The target is a bacterial HicB-like antitoxin domain-containing protein, with this sequence: MKSYNYPVTIKILYEKEAKEAPYIAYIPEFDVSSCGKTEEIAVKNVRQALEITIEEVKRKGNLEEFLQESGISVKKSLFSFPKIIIQPFPFYL

The starting antibody Fv, numbered sequentially along each chain, is: VH: EVQLVQSGAEVKKPGSSVKVSCKASGYTIRFYRNHWVRQAPGQGLEWIGEILLLFGVIKYNQKFKDRATLTVDKSTSTAYMELSSLRSEDTAVYYCARSDLLTFANGMDVWGQGTLVTVSS VL: DIQMTQSPSSVSASVGDRVTITCKASQSKYFQPAWYQQKPGKSPKLLIYKGGILASGVPSRFSDSGSGTDFTLTISSLQPEDFATYFCQQSRINTSTFGGGTKVEIK

Backbone model:
């Protein structure tokens, strides 16, 4: 089995009102979220949620279509990933 | 109790805009996805879009992308849907609904009572 | 565009009957669809989501099945309160699509 490393974005927010799992993690490319007691746990949990989602899509749906909707181009065993850039943006009130 | 309460029925002329409100109570609005769905008389359900306020993400059905605007005012716990350039085929009951933020495949578990918008020429 | 085709558009059945409603996607889908019940003049009510999870308060006579493009909602023993229109819903990353609905009429 070939494995692929492709970039995903993980946004992490701290939400004290979420009590026992205040770290909320979100992967916008796949619209998957999870949470945890710590930042590390939230990251681990959201990665696991994505893995489960991909496995369900493999079994019950069309993985290629799912990947294309997330911005991944799939052509005959080749994947093309979107470029991700993080840049500071000044915000003035 | 967890509920969504929408603004009252509206009658509009073609070419105008409408803004429907949806007040959430019994839960923290930013921890849920807020959806808008419409139903024309005698027809099925049509998804307009959703807002994921916590992450600053708004998604639109492409049919409505250029005419619909979704917002949430968390200080009043109220979601809004504005639809511009109204046509007679926009006559429908407009629903707001929520779904769990934490997985994208969750269903819409709480719905507003609906707001009838009538567009008459 | 993904289209969801429900069949039949209507069905007449007696109390106690097994009723099956089909939802067919124009393309393969990621998950089993969510299912909703709507009574005249009321908002839709969530029945099933995430491939077989019953929403709170939904009786066990409701179940779903299917994969690929073909999905079903089954009411194992129709009750008088099950008179309603039923919708399937498919969610994708960036959009959501409802089926056209199936009206269940009780004789």
């Amino acid at each position: 089995m070939k494995s692929y490393n492709y970039p995903v974005t993980i946004k992490i927010l701290y939400e004290k009102e979420a009590k026992e799992a205040p770290y909320i993690a979100y992967i916008p490319e796949f619209d998957v979220s999870s949470c945890g007691k710590t930042e590390e746990i939230a990251v681990k949990n959201v990665r696991q949620a994505l893995e489960i989602t991909i496995e369900e899509v493999k079994r019950k749906g069309n993985l290629e279509e799912f990947l294309q909707e997330s911005g991944i181009s799939v052509k005959k065993s080749l994947f093309s990933f979107p470029k991700i850039i993080i840049q500071p943006f000044p915000f003035y009130l | 109790e967890v509920q969504l309460v929408q603004s009252g029925a509206e009658v509009k002329k073609p070419g105008s805009s409408v803004k429907v409100s949806c007040k959430a109570s019994g839960y923290t609005i930013r921890f849920y996805r807020n959806h808008w769905v419409r139903q024309a008389p005698g027809q099925g359900l049509e998804w307009i879009g959703e807002i994921l306020l916590l992450f600053g993400v708004i998604k639109y059905n492409q049919k409505f992308k250029d005419r619909a605007t979704l917002t949430v005012d968390k200080s009043t716990s109220t979601a809004y849907m504005e639809l511009s350039s109204l046509r007679s085929e926009d006559t429908a009951v407009y629903y707001c609904a929520r779904s769990d933020l934490l997985t994208f495949a969750n269903g819409m578990d709480v719905w507003g009572q609906g707001t009838l918008v009538t567009v008459s020429s | 565009d993904i289209q969801m085709t429900q069949s039949p558009s209507s069905v007449s059945a007696s109390v106690g009957d097994r009723v099956t409603i089909t939802c067919k996607a124009s393309q393969s889908k990621y998950f089993q669809p969510a299912w909703y019940q709507q009574k005249p003049g009321k908002s839709p009510k969530l029945l099933i989501y995430k491939g077989g999870i019953l929403a709170s308060g939904v009786p066990s006579r409701f179940s779903d099945s299917g994969s690929g493009t073909d999905f079903t909602l089954t009411i194992s023993s129709l009750q008088p309160e099950d008179f309603a229109t039923y919708f399937c819903q498919q969610s994708r990353i960036n959009t959501s699509t409802f089926g056209g609905g199936t009206k269940v009429e009780i004789k």

Every structure and binding outcome here comes from prediction, and none has been measured.

What happens if light Tyr30 goes to Arg and light Asn94 to Asp? The tyrosine rests against target Val57 and Phe66 and hydrogen bonds to Glu69, while the asparagine bonds to that glutamate's backbone. Predicted affinity is lower, so the starting design remains the running best. The mutant cannot be placed reliably on the target. Losing the ring or bringing an acid near target Glu69 could each be responsible.

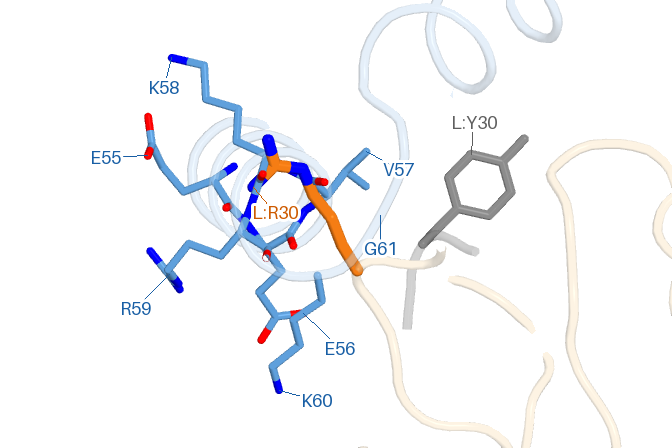
Light Tyr30 to Arg, overlaid on the earlier pose beside target Glu55 through Gly61, with the old side chain gray, the new one orange and target residues blue. Only one of the repeated predictions is pictured each time, with dashes for its possible hydrogen bonds; only those that persist from model to model count as bonds in the text.

How about heavy Lys59 to Asn, where the lysine forms a salt bridge with target Asp31? The mutation is predicted to be damaging and is dropped. No dependable complex emerges, but a shorter, neutral side chain cannot form that salt bridge, which is the likely cost.

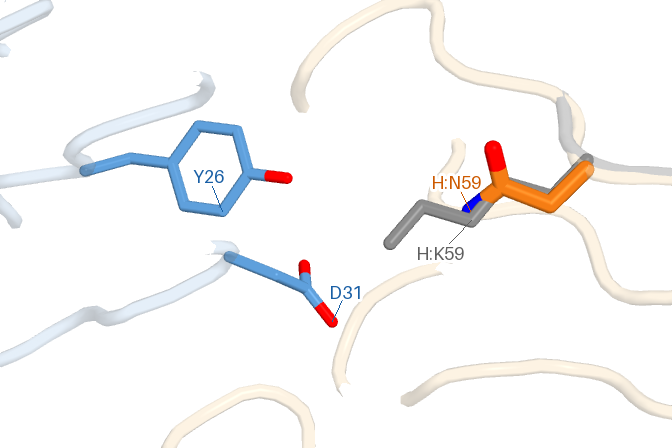
Heavy Lys59 to Asn, overlaid on the earlier pose near target Tyr26 and Asp31.

What does light Ile93 to Asn do? The isoleucine nestles among target Phe30, Phe66, Glu69 and Ser70, with a backbone hydrogen bond to Glu69. This mutant has lower predicted affinity and is set aside. Its placement is uncertain, though a polar amide is plausibly a poor partner for two phenylalanine rings.

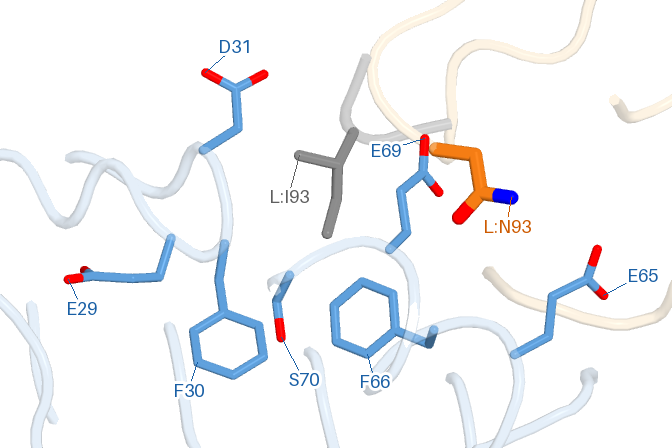
Light Ile93 to Asn, overlaid on the earlier pose among target Phe30, Phe66, Glu69 and Ser70.

What if heavy Phe104 to Ser is paired with light Tyr30 to Met? The phenylalanine lies against target Asp31, and the tyrosine meets target Val57, Phe66 and Glu69. The pair is predicted to be tolerated, with about the same affinity, and the running best stays. The serine only grazes Asp31, while the methionine keeps just the Val57 contact. Neither ring seems indispensable in this setting.

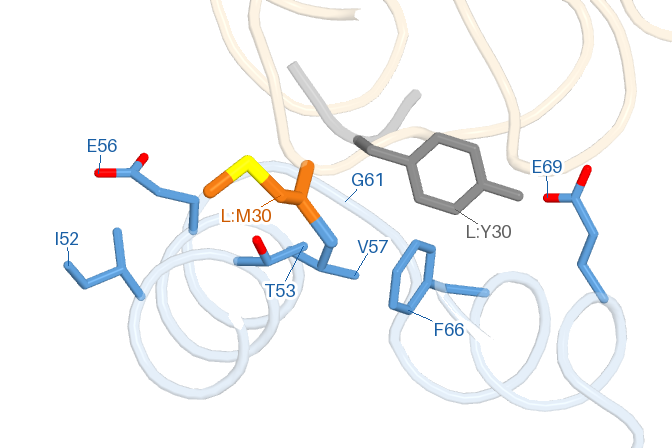
Light Tyr30 to Met, with target residues including Val57, Phe66 and Glu69.

How does heavy Leu102 to Tyr fare? This CDR-H3 leucine touches target Ser34 and hydrogen bonds through its backbone to Ser33. Predicted affinity is higher, making this the running best. The tyrosine keeps that bond, adds a backbone-to-backbone one with Ser33, and lies along target Ser33, Ser34 and Cys35. Its broad ring probably helps seat the loop against the target's strand.

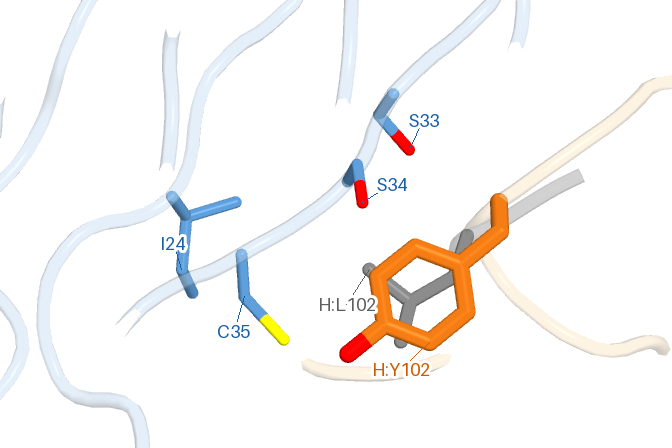
Heavy Leu102 to Tyr beside target Ile24, Ser33, Ser34 and Cys35.

And heavy Phe104 to Leu? In the running best, this ring contacts target Asp31 and Phe66. Predicted affinity is essentially unchanged, and the mutation is not kept. The leucine merely brushes target Thr53, and heavy Arg33 loses its hydrogen bond to the backbone of target Asp31. Again, the ring's contacts appear to contribute little.

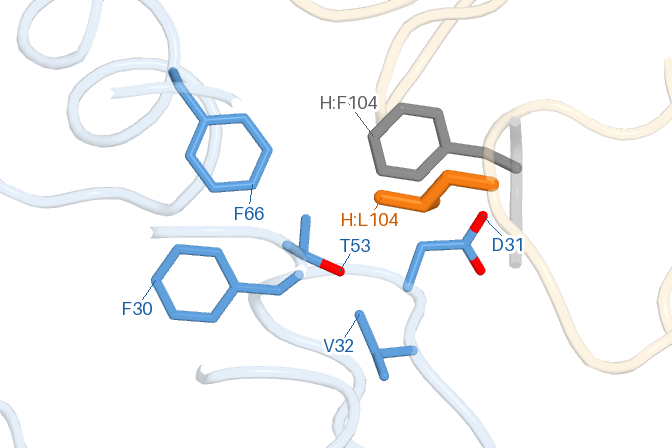
Heavy Phe104 to Leu near target Asp31, Thr53 and Phe66.

What comes of heavy Leu54 to Phe, where the leucine sits against target Leu13, Glu15 and Ile24? The swap is predicted to be damaging, so leucine stays. Phenylalanine reaches the same residues, but heavy Tyr102 loses touch with target Cys35, and light Phe31 with target Thr53. The extra bulk may shift the antibody enough to loosen packing elsewhere.

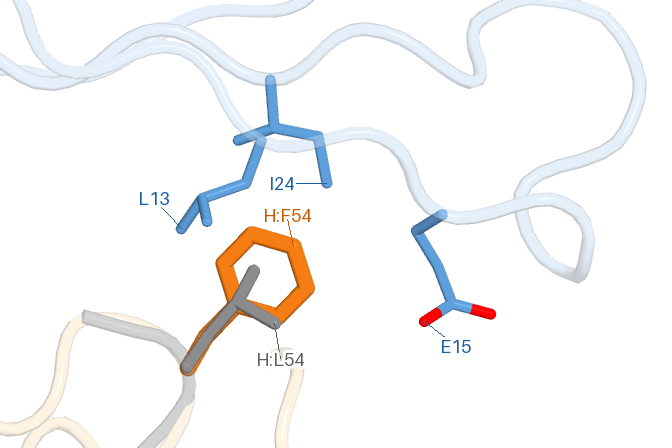
Heavy Leu54 to Phe against target Leu13, Glu15 and Ile24.

What about heavy Arg30 to Trp together with heavy Phe104 to Tyr? The arginine forms salt bridges with target Glu15 and Glu17, and the phenylalanine touches target Asp31 and Phe66. Predicted affinity is lower, and neither mutation is kept. With no trustworthy pose, the new contacts are unknown. Removing a positive charge beside two glutamates is a reasonable suspect, but the tyrosine may share the blame.

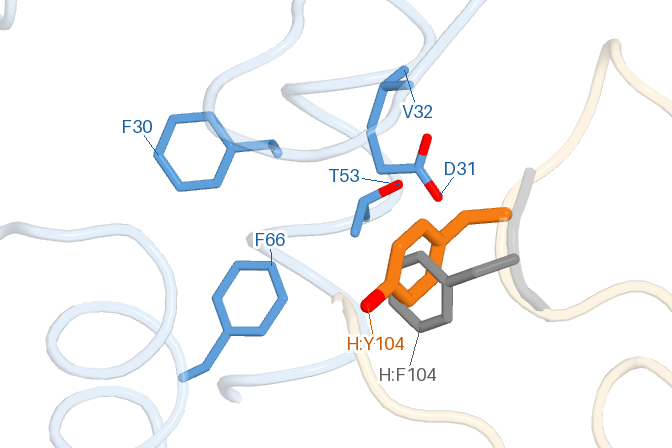
Heavy Phe104 to Tyr near target Asp31, Thr53 and Phe66.

What if heavy Arg30 and heavy Lys59 both go to Tyr? The first pairs with target Glu15 and Glu17, the second with target Asp31. Predicted affinity is far lower, and the running best stands. The mutant finds no convincing position on the target. Tyrosine can hydrogen bond but offers no positive charge, so the likely trouble is losing salt bridges at two acidic sites at once.

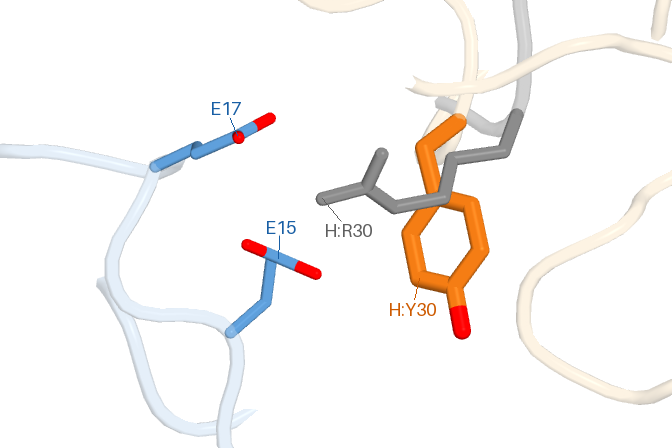
Heavy Arg30 to Tyr beside target Glu15 and Glu17.

Where do heavy Phe31 to Leu and heavy Phe104 to Pro lead? The first ring covers target Glu15, Glu17, Ala18 and Ile24, and the second meets target Asp31 and Phe66. Together they are predicted to be advantageous, and both enter the running best.

The leucine retains target Glu15 and Ala18, and the proline retains Asp31. Heavy Thr28 now reaches target Glu17, and light Tyr30 settles against target Glu65 and Glu69. Some contacts disappear: heavy Arg30 with target Glu17, heavy Leu54 with target Glu15, and heavy Tyr102 with target Cys35. Proline may stiffen CDR-H3, or the smaller leucine may let the antibody reseat, but their effects cannot be separated.

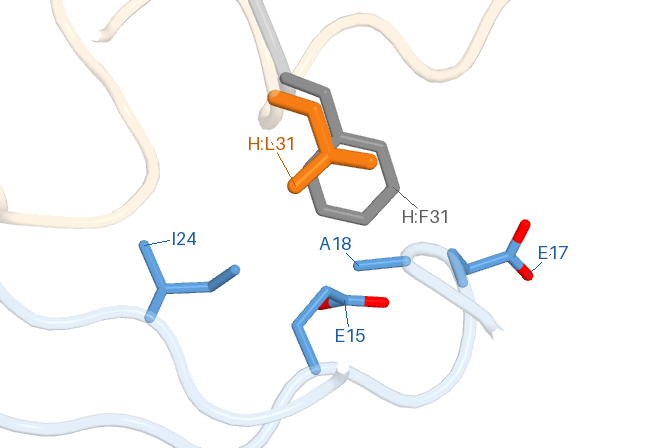
Heavy Phe31 to Leu among target Glu15, Glu17, Ala18 and Ile24.

What is the effect of light Arg92 to Ser? The arginine forms salt bridges with target Glu65 and Glu69 and leans on the latter. The mutant has higher predicted affinity and becomes the running best. Serine hardly reaches Glu69, but light Lys29 gains a salt bridge to it. A small residue here may give the lysine room to do the charge pairing.

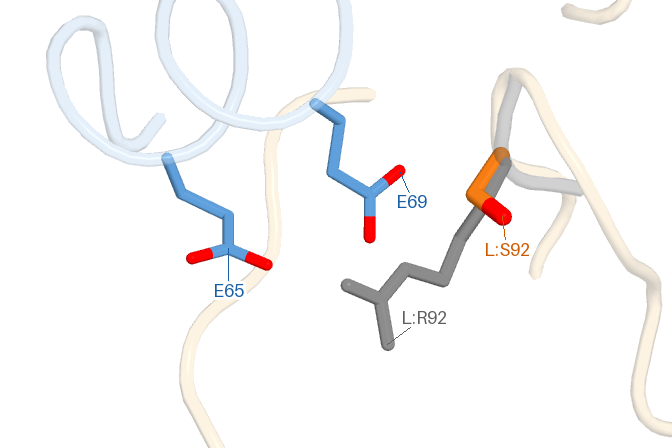
Light Arg92 to Ser beside target Glu65 and Glu69.

How do heavy Phe55 to Val and light Tyr30 to Trp do together? The phenylalanine spans target Lys11, Leu13, Ile24 and Tyr26, while the tyrosine contacts target Val57, Glu65, Phe66 and Glu69. The combination is predicted to be severely damaging and is discarded. Valine holds only Tyr26. Tryptophan gains a backbone hydrogen bond to target Lys60 but gives up the Glu65 contact and the hydrogen bond to Glu69, and light Phe31 parts from target Phe66. Poorer fit on both chains may be adding up.

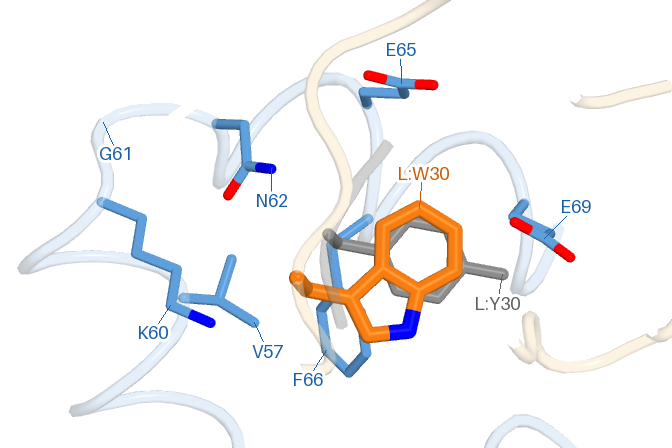
Light Tyr30 to Trp among target Val57, Lys60, Glu65, Phe66 and Glu69.

What about light Ser92 to Asn, at a position that just skims target Glu69? Predicted affinity is lower, so serine stays. Asparagine makes equally faint contact, but light Lys29 loses its backbone-to-backbone hydrogen bond with target Asn62. The cost may therefore be indirect, through a disturbance of CDR-L1.

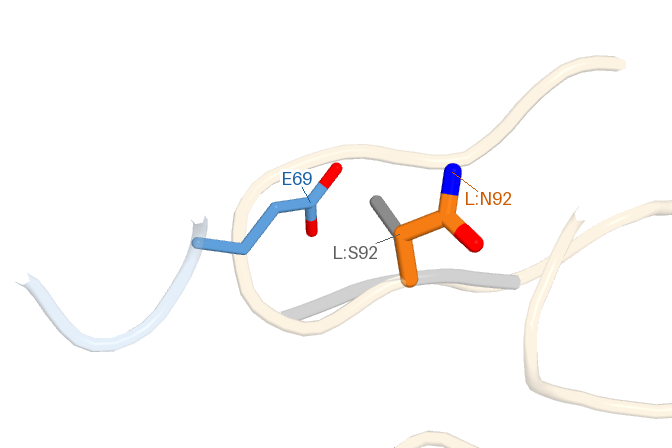
Light Ser92 to Asn near target Glu69.

What does heavy Phe55 to Val do alone, replacing the ring that lies across target Lys11, Leu13, Ile24 and Tyr26? It is predicted to be damaging and is not kept. Only the Tyr26 contact survives, suggesting that valine is too short to cover this largely hydrophobic strand surface. The predicted loss is smaller than in the double mutant, so light Trp30 probably does harm of its own there.

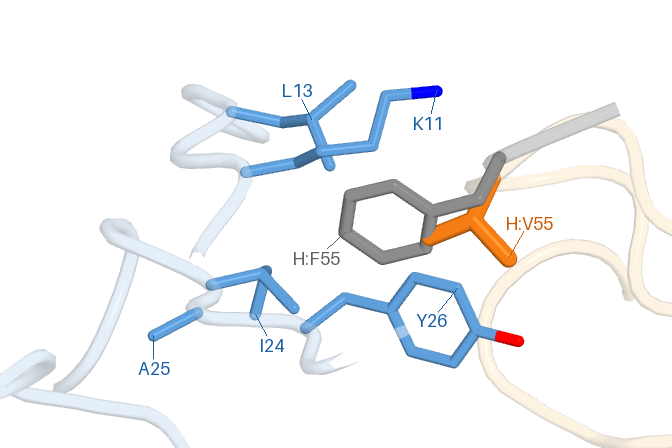
Heavy Phe55 to Val over target Lys11, Leu13, Ile24 and Tyr26.

What follows from heavy Thr28 to Arg with heavy Pro104 to His? The threonine touches and hydrogen bonds to target Glu17, and the proline rests on target Asp31. Predicted affinity is lower, leaving the running best in place. Arginine makes a salt bridge with Glu17, but histidine finds no lasting contact. Heavy Arg33 and Tyr102 lose hydrogen bonds to the backbones of target Asp31 and Ser33, respectively, although Tyr102 regains target Cys35. An unsettled CDR-H3 may outweigh the new charge pair.

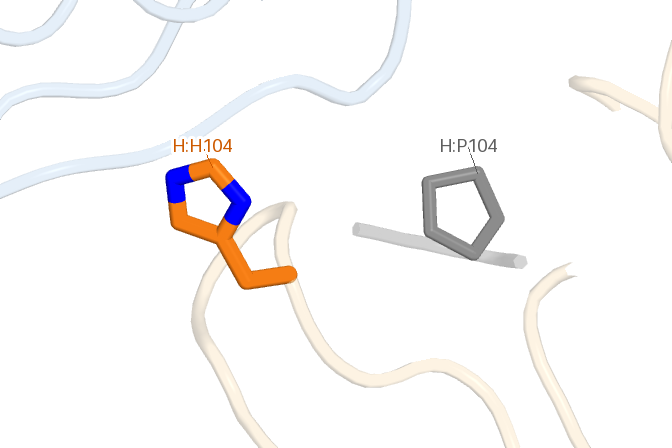
Heavy Pro104 to His, with the earlier antibody overlaid on the new pose and no target residue close enough to draw.

How does heavy Leu52 to Asn fare alongside light Ser92 to Thr? The leucine only grazes target Tyr26, as the serine does target Glu69. This pair is predicted to be advantageous and becomes the running best. Both new residues make the same glancing contacts, and heavy Thr28 loses its hydrogen bond to target Glu17. The contacts do not explain the gain, and neither mutation can be credited alone.

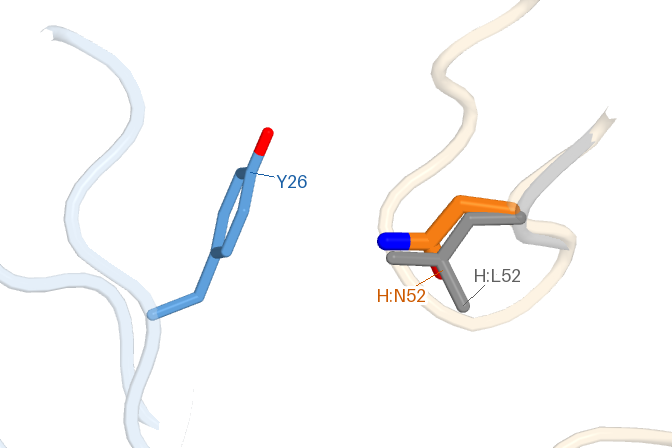
Heavy Leu52 to Asn beside target Tyr26.

What happens with light Thr92 to Arg and light Thr95 to Ser? The first threonine brushes target Glu69, and the second has no consistent target contact. Predicted affinity is lower, and both threonines stay. Arginine scarcely meets Glu69, and serine finds no partner. Light Phe31 and Asn94 gain contacts with target Thr53 and Glu69, respectively, but light Lys29 loses its salt bridges to target Glu65 and Glu69. That fits the idea that a long side chain at light 92 interferes with the lysine, though the serine could also matter.

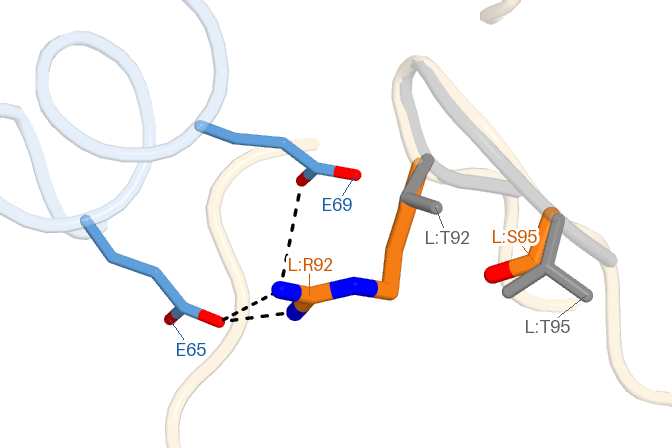
Light Thr92 to Arg and light Thr95 to Ser, with target Glu65 and Glu69.

The best design overall carries heavy Leu31, Asn52, Tyr102 and Pro104 with light Thr92, and its predicted affinity is far higher than the start's. Its sequence is: VH: EVQLVQSGAEVKKPGSSVKVSCKASGYTIRLYRNHWVRQAPGQGLEWIGEINLLFGVIKYNQKFKDRATLTVDKSTSTAYMELSSLRSEDTAVYYCARSDLYTPANGMDVWGQGTLVTVSS VL: DIQMTQSPSSVSASVGDRVTITCKASQSKYFQPAWYQQKPGKSPKLLIYKGGILASGVPSRFSDSGSGTDFTLTISSLQPEDFATYFCQQSTINTSTFGGGTKVEIK

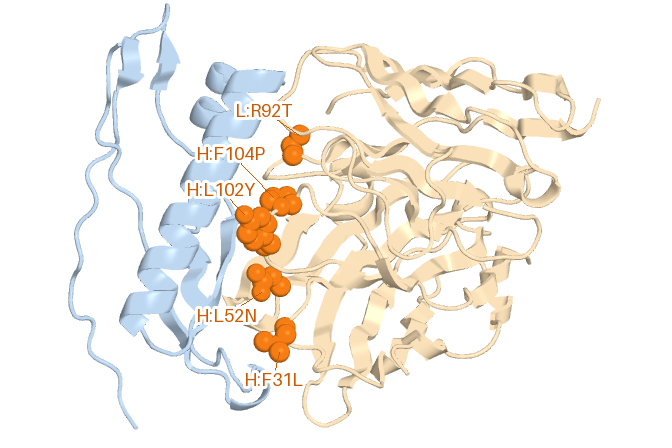
The whole final complex, with the target pale blue, the antibody pale orange and side chains that differ from the start as orange spheres.

In this confidently modelled interface, the predictions favor positive charges facing the target's acids: heavy Arg30 at target Glu15, heavy Arg33 and Lys59 at target Asp31, and light Lys29 at target Glu65 and Glu69. They also favor well-sized hydrophobic side chains, with heavy Phe55 and Leu54 over target Leu13 and Ile24, and light Ile93 against target Phe30 and Phe66. Light Tyr30 covers target Val57 and Phe66, though methionine is tolerated in one pairing. In CDR-H3, tyrosine is preferred to leucine at heavy 102, where the backbone pairs with target Ser33, while heavy 104 needs no aromatic ring. Light 92 does best with a small serine or threonine.

The predictions argue against removing the heavy chain's salt bridges, making light 93 polar, shrinking heavy 55, or enlarging heavy 54 or light 92. They also suggest that a positive charge has to be well placed, since an arginine at light 92 can form salt bridges and still give lower predicted affinity than a serine.